Q: A methionine on one of the target's strands lies against a cluster of aromatic rings from a nanobody. The target is a ferrous iron transporter FeoA-like domain-containing protein from Bacillaceae.

Target sequence: MTLTELKEGESAYITTLEGVQQLVKKRLLHIGLDEGSYVTLHRILPIGGPCLLECSGQMIGIRRKDARKIKVKKI

Starting nanobody: EVQLVESGGGLVQAGDSLRLSCTASGRTSSISIAAWFRQAPGKEREFVSVIWLRSGTTDYADSVRGRFSISADSAKNTVYLQMNSLKPEDTAVYYCAVFLSPPDDPIGEFVTPAHWGQGTQVTVSS

How are mutants of this binder judged?

A: Each is made from the incumbent, the best design so far, and compared with it. Structures and binding outcomes alike come from a predictive model, with nothing measured experimentally. Numbering runs sequentially along each chain, not by an antibody scheme, and replacements are always in the binder.

Q: Take isoleucine 33 to valine, aspartate 59 to isoleucine, aspartate 105 to tyrosine and isoleucine 107 to threonine. Ile33 touches target Pro50, Asp59 forms a salt bridge with target Arg43, and the others have no steady partner.

A: The modelled interaction gets much weaker, and the binder has no reliable placement. Removing the charge facing target Arg43 may contribute, but the replacements cannot be separated.

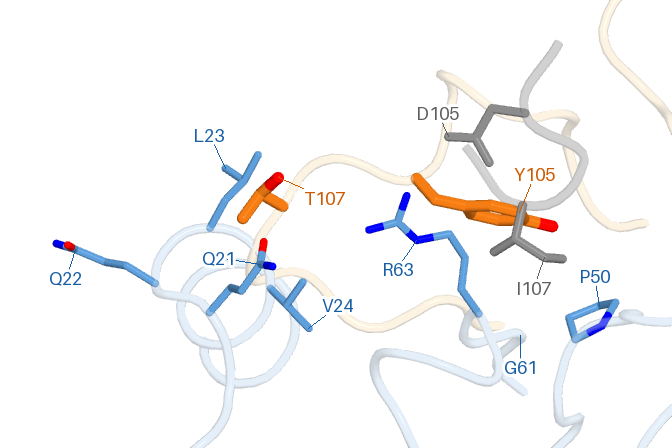
Isoleucine 107 to threonine and aspartate 105 to tyrosine are overlaid on the incumbent's pose, with old side chains gray, new ones orange, and target residues including Leu23, Val24 and Arg63 blue. Here and below, any dashes link polar atoms that lie close in one sampled model; only those that persist from model to model count as bonds in the text.

Q: What about phenylalanine 99 to valine, isoleucine 107 to tyrosine, phenylalanine 110 to tyrosine and threonine 112 to leucine, all in CDR3? Phe99 covers target Leu52, Met59, Ile60 and Gly61, Phe110 meets target Val24 and Arg63, and Thr112 pairs backbones with target Gly61.

A: Predicted binding is about level, so the incumbent stays. Val99 only grazes target Gly61, both tyrosines reach target Leu23, and Leu112 keeps the backbone hydrogen bond. New packing may offset the lost ring.

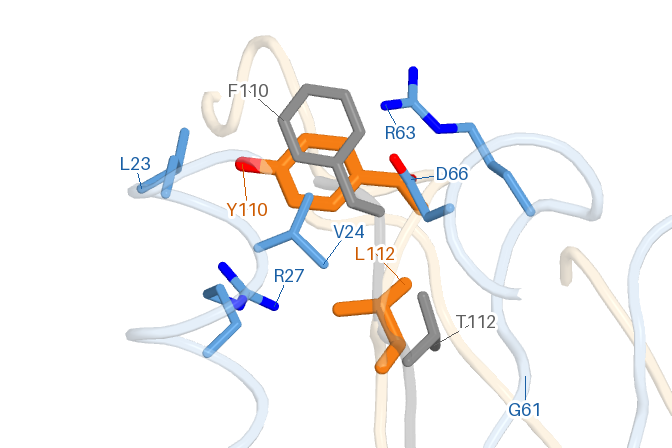
Phenylalanine 110 to tyrosine and threonine 112 to leucine appear with target Leu23, Val24, Gly61 and Arg63.

Q: And valine 50 to proline, tryptophan 52 to arginine, threonine 112 to serine and proline 113 to tyrosine? In CDR2, Val50 touches target Leu45, and Trp52 target Gly49 and Pro50. Pro113 brushes target Ile31 and the strand around Met59.

A: The modelled interaction gets stronger, making this the incumbent. Arg52 hydrogen bonds to the backbone of target Pro46 and Ile47, Tyr113 rests on target Ile31 and Ile60, and the other two keep their contacts. Arginine suits exposed loop carbonyls, though the tyrosine's packing could matter too.

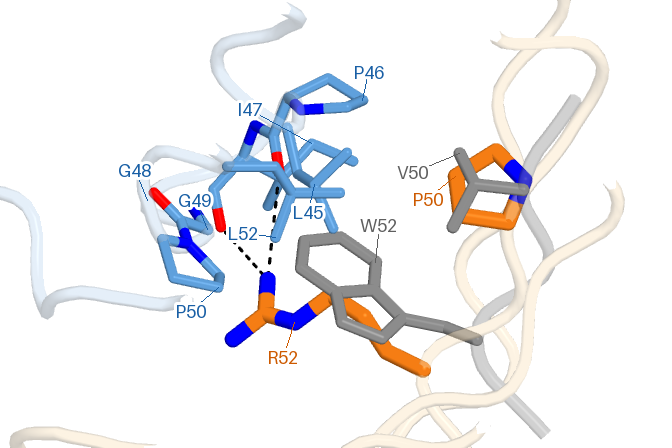
Tryptophan 52 to arginine and valine 50 to proline are shown beside target Leu45 through Pro50.

Q: Consider proline 50 to valine, arginine 52 to lysine, phenylalanine 99 to tryptophan and valine 111 to leucine. The first two touch target Leu45, Phe99 lies on the target's strands, and Val111 meets target Arg27 and Leu28 on a helix.

A: The set is computed to be unfavorable. Lys52 still bonds to the loop, but Trp99 loses target Ile60 and Gly61, and Leu111 shifts toward target Ile31 and Ile62. The bulkier CDR3 side chains may fit less well.

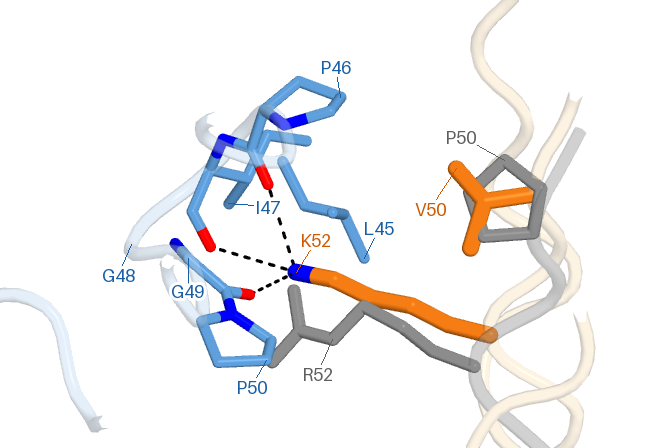
Arginine 52 to lysine and proline 50 to valine appear near target Leu45, Pro46 and Ile47.

Q: How about arginine 52 to lysine with valine 111 to lysine, changing the residues on the target's loop and helix?

A: Predicted binding weakens. Lys52 retains only a bond to target Ile47, Lys111 leaves the helix, and salt bridges to target Arg27 and Arg63 disappear. Lysine probably replaces arginine's bonding incompletely, and a positive charge near target Arg27 may be unwelcome.

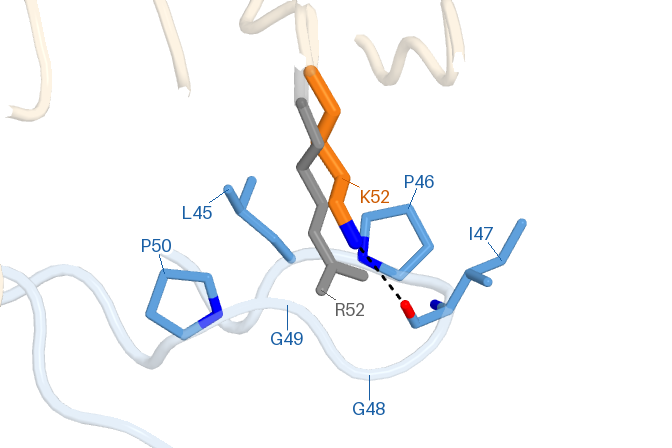
Arginine 52 to lysine is shown with target Leu45 through Pro50.

Q: What of phenylalanine 99 to serine and aspartate 104 to glutamine? Phe99 covers the patch around target Met59, while Asp104 pairs with target Arg27.

A: This is computed to be highly unfavorable, with no dependable bound arrangement. Giving up hydrophobic cover and a salt bridge together is a plausible cause.

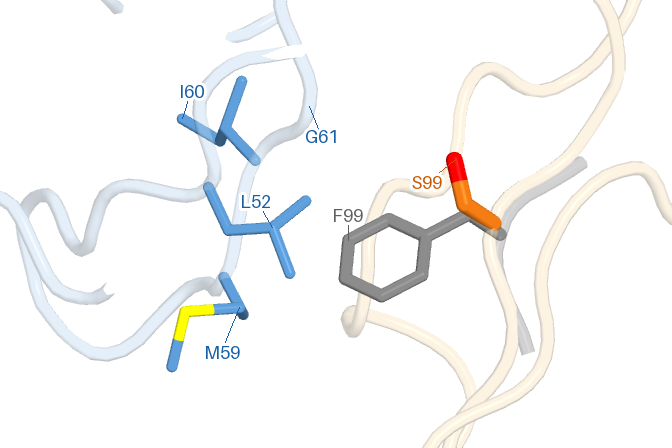
Phenylalanine 99 to serine is overlaid on the incumbent's pose beside target Leu52, Met59, Ile60 and Gly61.

Q: Glu109 has a salt bridge with target Arg63. What does glutamate 109 to phenylalanine do?

A: It strengthens the modelled interaction and is carried forward. Phe109 only skims target Arg63, so its own contacts don't explain the gain. Binder Ile107 now leans on target Arg27 and binder Arg45 bonds to the backbone of target Gly57, suggesting that the interface resettles.

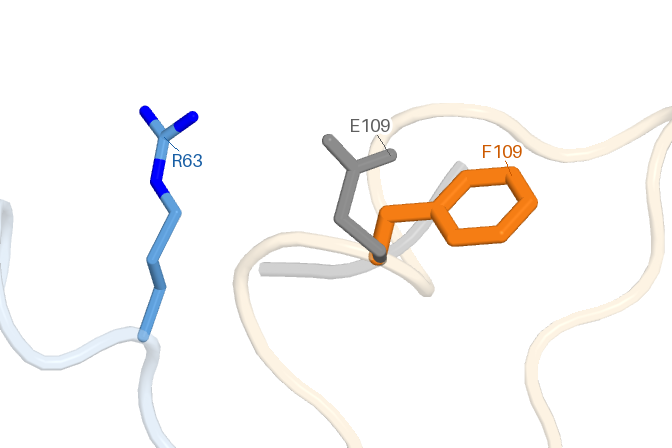
Glutamate 109 to phenylalanine appears beside target Arg63.

Q: Phe110 touches target Val24 and Arg63, pairing backbones with the latter. What does phenylalanine 110 to isoleucine do?

A: The modelled interaction gets weaker. Ile110 holds target Arg63 but loses Val24, and binder Ile107 leaves target Leu23 and Arg27. Reduced helix coverage seems to outweigh new packing by binder Phe109.

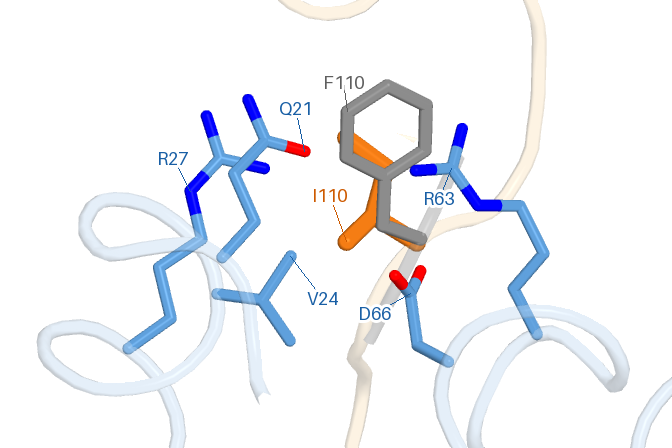
Phenylalanine 110 to isoleucine is shown with target Val24, Arg27 and Arg63.

Q: Take phenylalanine 99 to isoleucine and isoleucine 107 to phenylalanine. Phe99 spans the strand patch, and Ile107 touches target Leu23, Val24 and Arg27.

A: Predicted binding is far weaker. Ile99 reaches only target Met59, while Phe107 abandons the helix and just brushes target Arg63. Swapping these shapes apparently serves neither surface, although both stay hydrophobic.

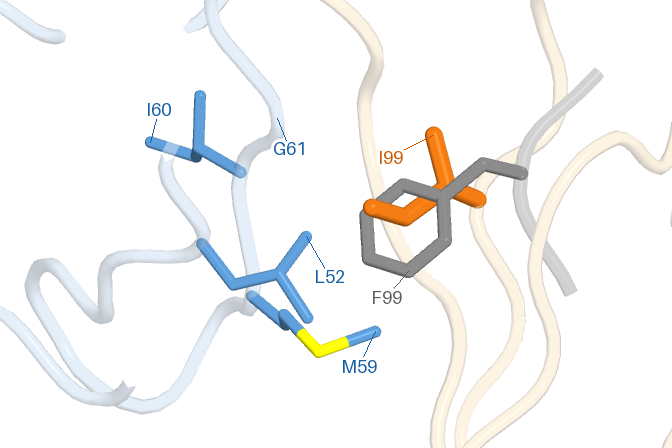
Phenylalanine 99 to isoleucine appears with target Leu52, Met59, Ile60 and Gly61.

Q: What about serine 32 to alanine, proline 102 to aspartate and phenylalanine 110 to isoleucine? Only Phe110 has steady partners, target Val24 and Arg63.

A: The combination is computed to be favorable and becomes the incumbent. Asp102 forms a salt bridge with target Arg27 as binder Asp105 gives one up, Ile110 keeps both partners, and Ala32 in CDR1 has none. Since Ile110 alone is unfavorable, its companions appear to compensate, plausibly through the new bridge.

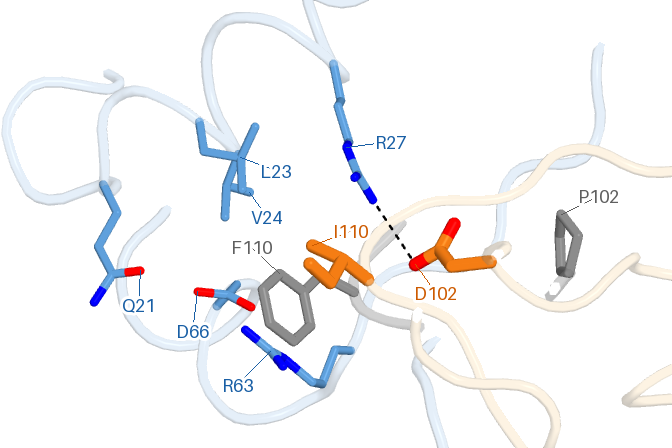
Phenylalanine 110 to isoleucine and proline 102 to aspartate are shown near target Val24, Arg27 and Arg63.

Q: And phenylalanine 109 to leucine with alanine 114 to valine? Phe109 now rests on target Pro50 and Gly61, and Ala114 touches target Met59 and bonds to its backbone.

A: The modelled interaction gets much weaker, leaving the binder's position uncertain. A branched valine might crowd the backbone pairing, or the missing ring might matter.

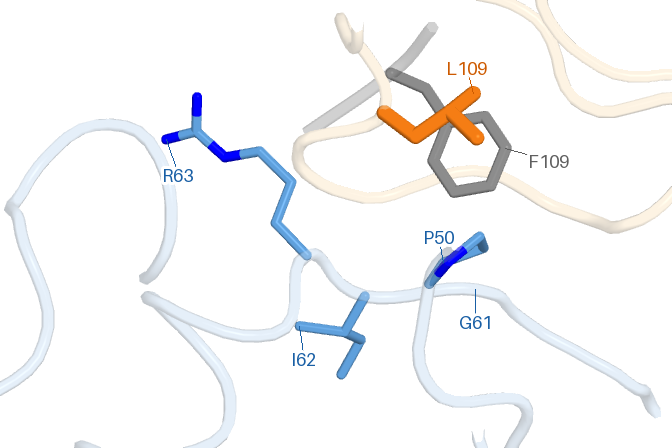
Phenylalanine 109 to leucine appears with target Pro50, Gly61, Ile62 and Arg63.

Q: Consider proline 50 to alanine and isoleucine 107 to aspartate. Binder Pro50 touches target Leu45, and Ile107 now lacks a steady contact.

A: Predicted binding gets stronger, and this mutant takes over as incumbent. Ala50 still meets target Leu45, joined by binder Asp59, while binder Phe37 gains target His42. Asp107 has no steady partner. Removing proline may let CDR2 settle, though aspartate could also suit the arginine-bearing site.

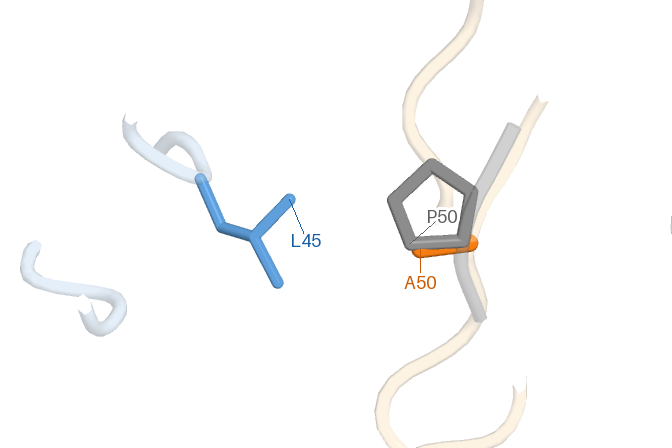
Proline 50 to alanine is shown beside target Leu45.

Q: What follows from aspartate 102 to proline and serine 112 to threonine? Asp102 pairs with target Arg27, and Ser112 with the backbone of target Gly61.

A: These reversions are computed to be unfavorable. Thr112 keeps the backbone bond, but Pro102 loses the salt bridge, and packing on target Ile60 by binder Phe99 lapses. The missing charge is a likely contributor.

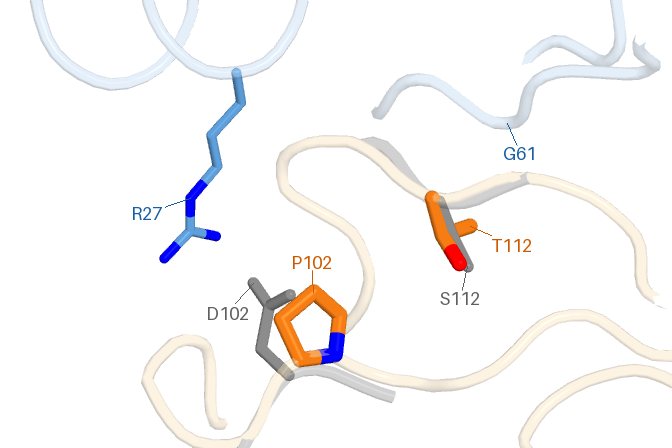
Serine 112 to threonine and aspartate 102 to proline appear with target Arg27 and Gly61.

Q: How about arginine 52 to lysine, phenylalanine 99 to tryptophan, valine 111 to leucine and serine 112 to alanine? The old residues meet the target's loop, strand patch, helix and Gly61, respectively.

A: Much weaker binding is predicted. The backbone bonds survive and Leu111 reaches further, but Lys52 loses target Leu45, and Trp99 loses target Ile60 and Gly61. Poorer fit is possible, though the contacts hardly explain so large a drop.

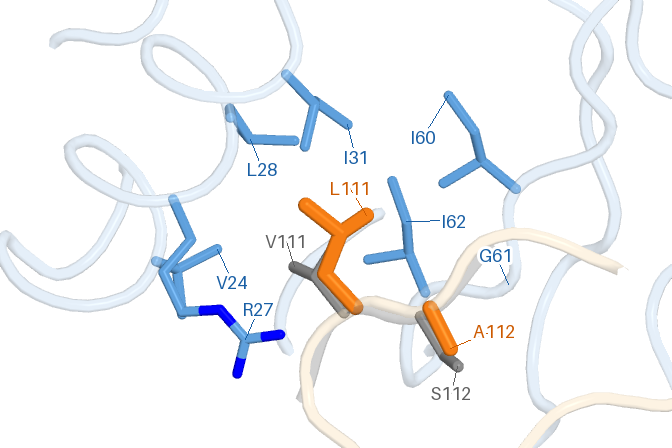
Valine 111 to leucine and serine 112 to alanine are shown with target Arg27, Leu28, Ile31 and Gly61.

Q: Take arginine 54 to serine, phenylalanine 99 to tryptophan and phenylalanine 109 to glutamate. Arg54 has no steady partner, Phe99 covers the strand patch, and Phe109 touches target Pro50 and Gly61.

A: The modelled interaction weakens sharply. Ser54 stays unengaged, Trp99 meets only target Leu52 and Met59, and Glu109 moves to target Arg63 without a salt bridge. Taking both rings off target Gly61 may be costly.

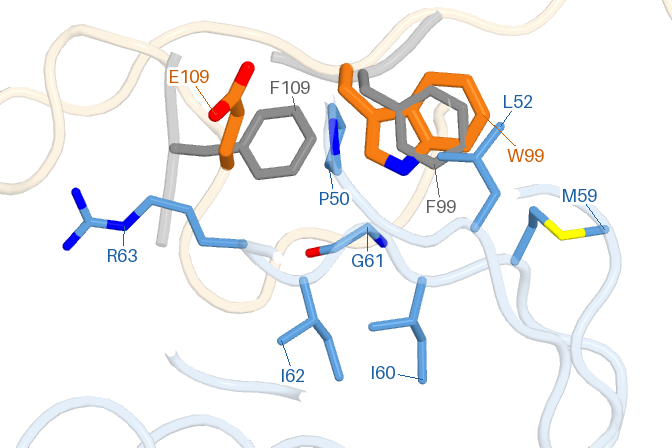
Phenylalanine 99 to tryptophan and phenylalanine 109 to glutamate appear with target Pro50, Met59, Gly61 and Arg63.

Q: What of phenylalanine 109 to glutamine, valine 111 to methionine and alanine 114 to tryptophan? On the target, these positions touch Pro50 and Gly61, the helix around Leu28, and Met59, respectively.

A: They are computed to be very unfavorable, and no trustworthy pose emerges. Tryptophan may be too large where the backbones meet, but any of the three could contribute.

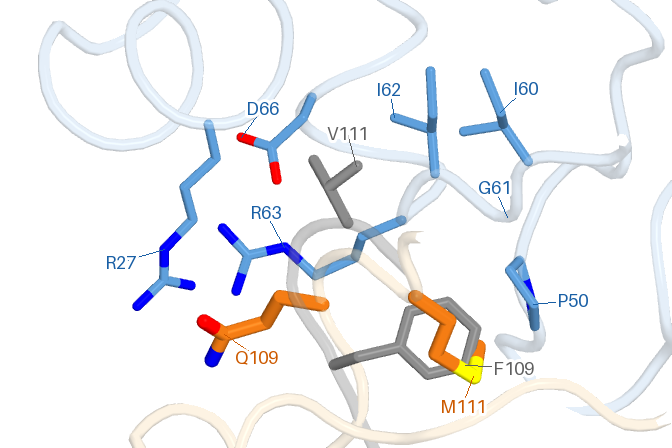
Valine 111 to methionine and phenylalanine 109 to glutamine are shown near target Arg27, Pro50 and Gly61.

Q: And threonine 57 to tyrosine, aspartate 59 to tryptophan and alanine 114 to threonine? Thr57 grazes the target's loop, Asp59 pairs with target Arg43 while touching its Leu45 and Pro46, and Ala114 meets target Met59.

A: The modelled interaction gets far weaker. Both new rings lie on the loop and Thr114 adds a hydrogen bond, yet the bridge to target Arg43 goes, and binder Ile33 and Ala50 leave target Leu45. The added contacts seem to displace more useful ones.

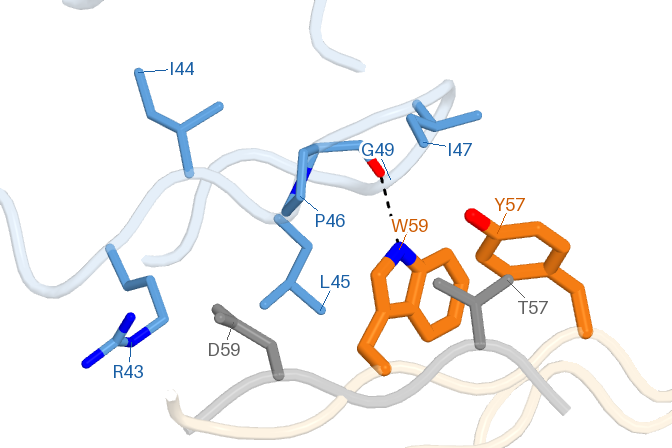
Aspartate 59 to tryptophan and threonine 57 to tyrosine appear with target Arg43, Leu45, Pro46 and Ile47.

Q: Consider aspartate 59 to glycine, phenylalanine 99 to leucine and isoleucine 110 to tryptophan. Their target partners include Arg43, the strand patch, and Val24 with Arg63, respectively.

A: This mutant is computed to be strongly unfavorable. Trp110 adds target Leu23, but Gly59 cannot form the salt bridge, and Leu99 slips off target Leu52 and Met59. Those losses probably dominate.

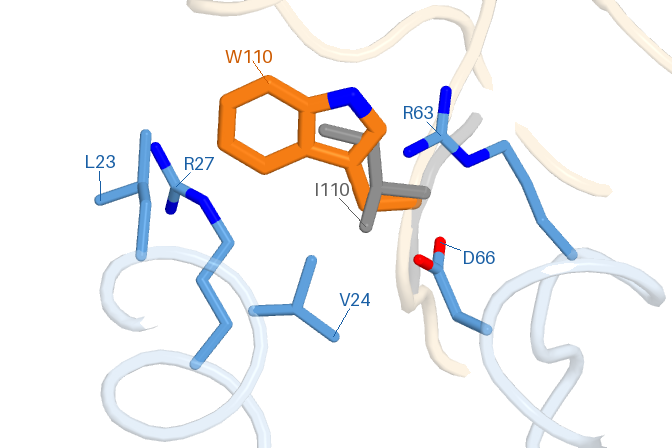
Isoleucine 110 to tryptophan is shown with target Leu23, Val24 and Arg63.

Q: Which design comes out best overall?

A: The incumbent carrying Ala32, Ala50, Arg52, Asp102, Asp107, Phe109, Ile110, Ser112 and Tyr113, whose modelled interaction is far stronger than the starting nanobody's.

Its sequence: EVQLVESGGGLVQAGDSLRLSCTASGRTSSIAIAAWFRQAPGKEREFVSAIRLRSGTTDYADSVRGRFSISADSAKNTVYLQMNSLKPEDTAVYYCAVFLSDPDDPDGFIVSYAHWGQGTQVTVSS

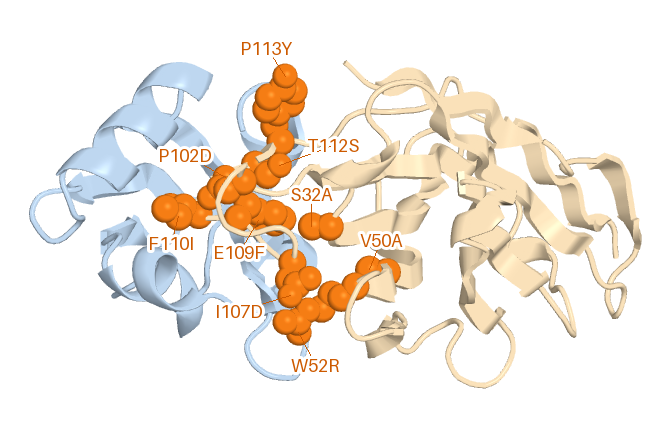
The whole final complex shows the target in pale blue and the binder in pale orange, with side chains that differ from the start as orange spheres.

Q: What does this target want from a binder?

A: The predictions favor a CDR3 whose backbone, at positions 110, 112 and 114, pairs with target Arg63, Gly61 and Met59. Hydrophobic side chains surround that pairing: binder Phe37, Phe99 and Trp116 on target Met59, Phe109 on target Pro50 and Gly61, and compact Val111 on the helix. Around the edges they favor binder Arg52 bonding to the target's loop backbone, small Ala50 on target Leu45, and acidic Asp59 and Asp102 facing target Arg43 and Arg27.

They disfavor mutants that enlarge binder Ala114 or Val111, remove Asp59, or put lysine at 52. Replacing Phe99 also accompanies weaker predicted binding, except once when new packing appears elsewhere. Most of these preferences are inferred from combined replacements, and context matters: Ile110 is computed to be unfavorable alone, yet belongs to a favorable combination.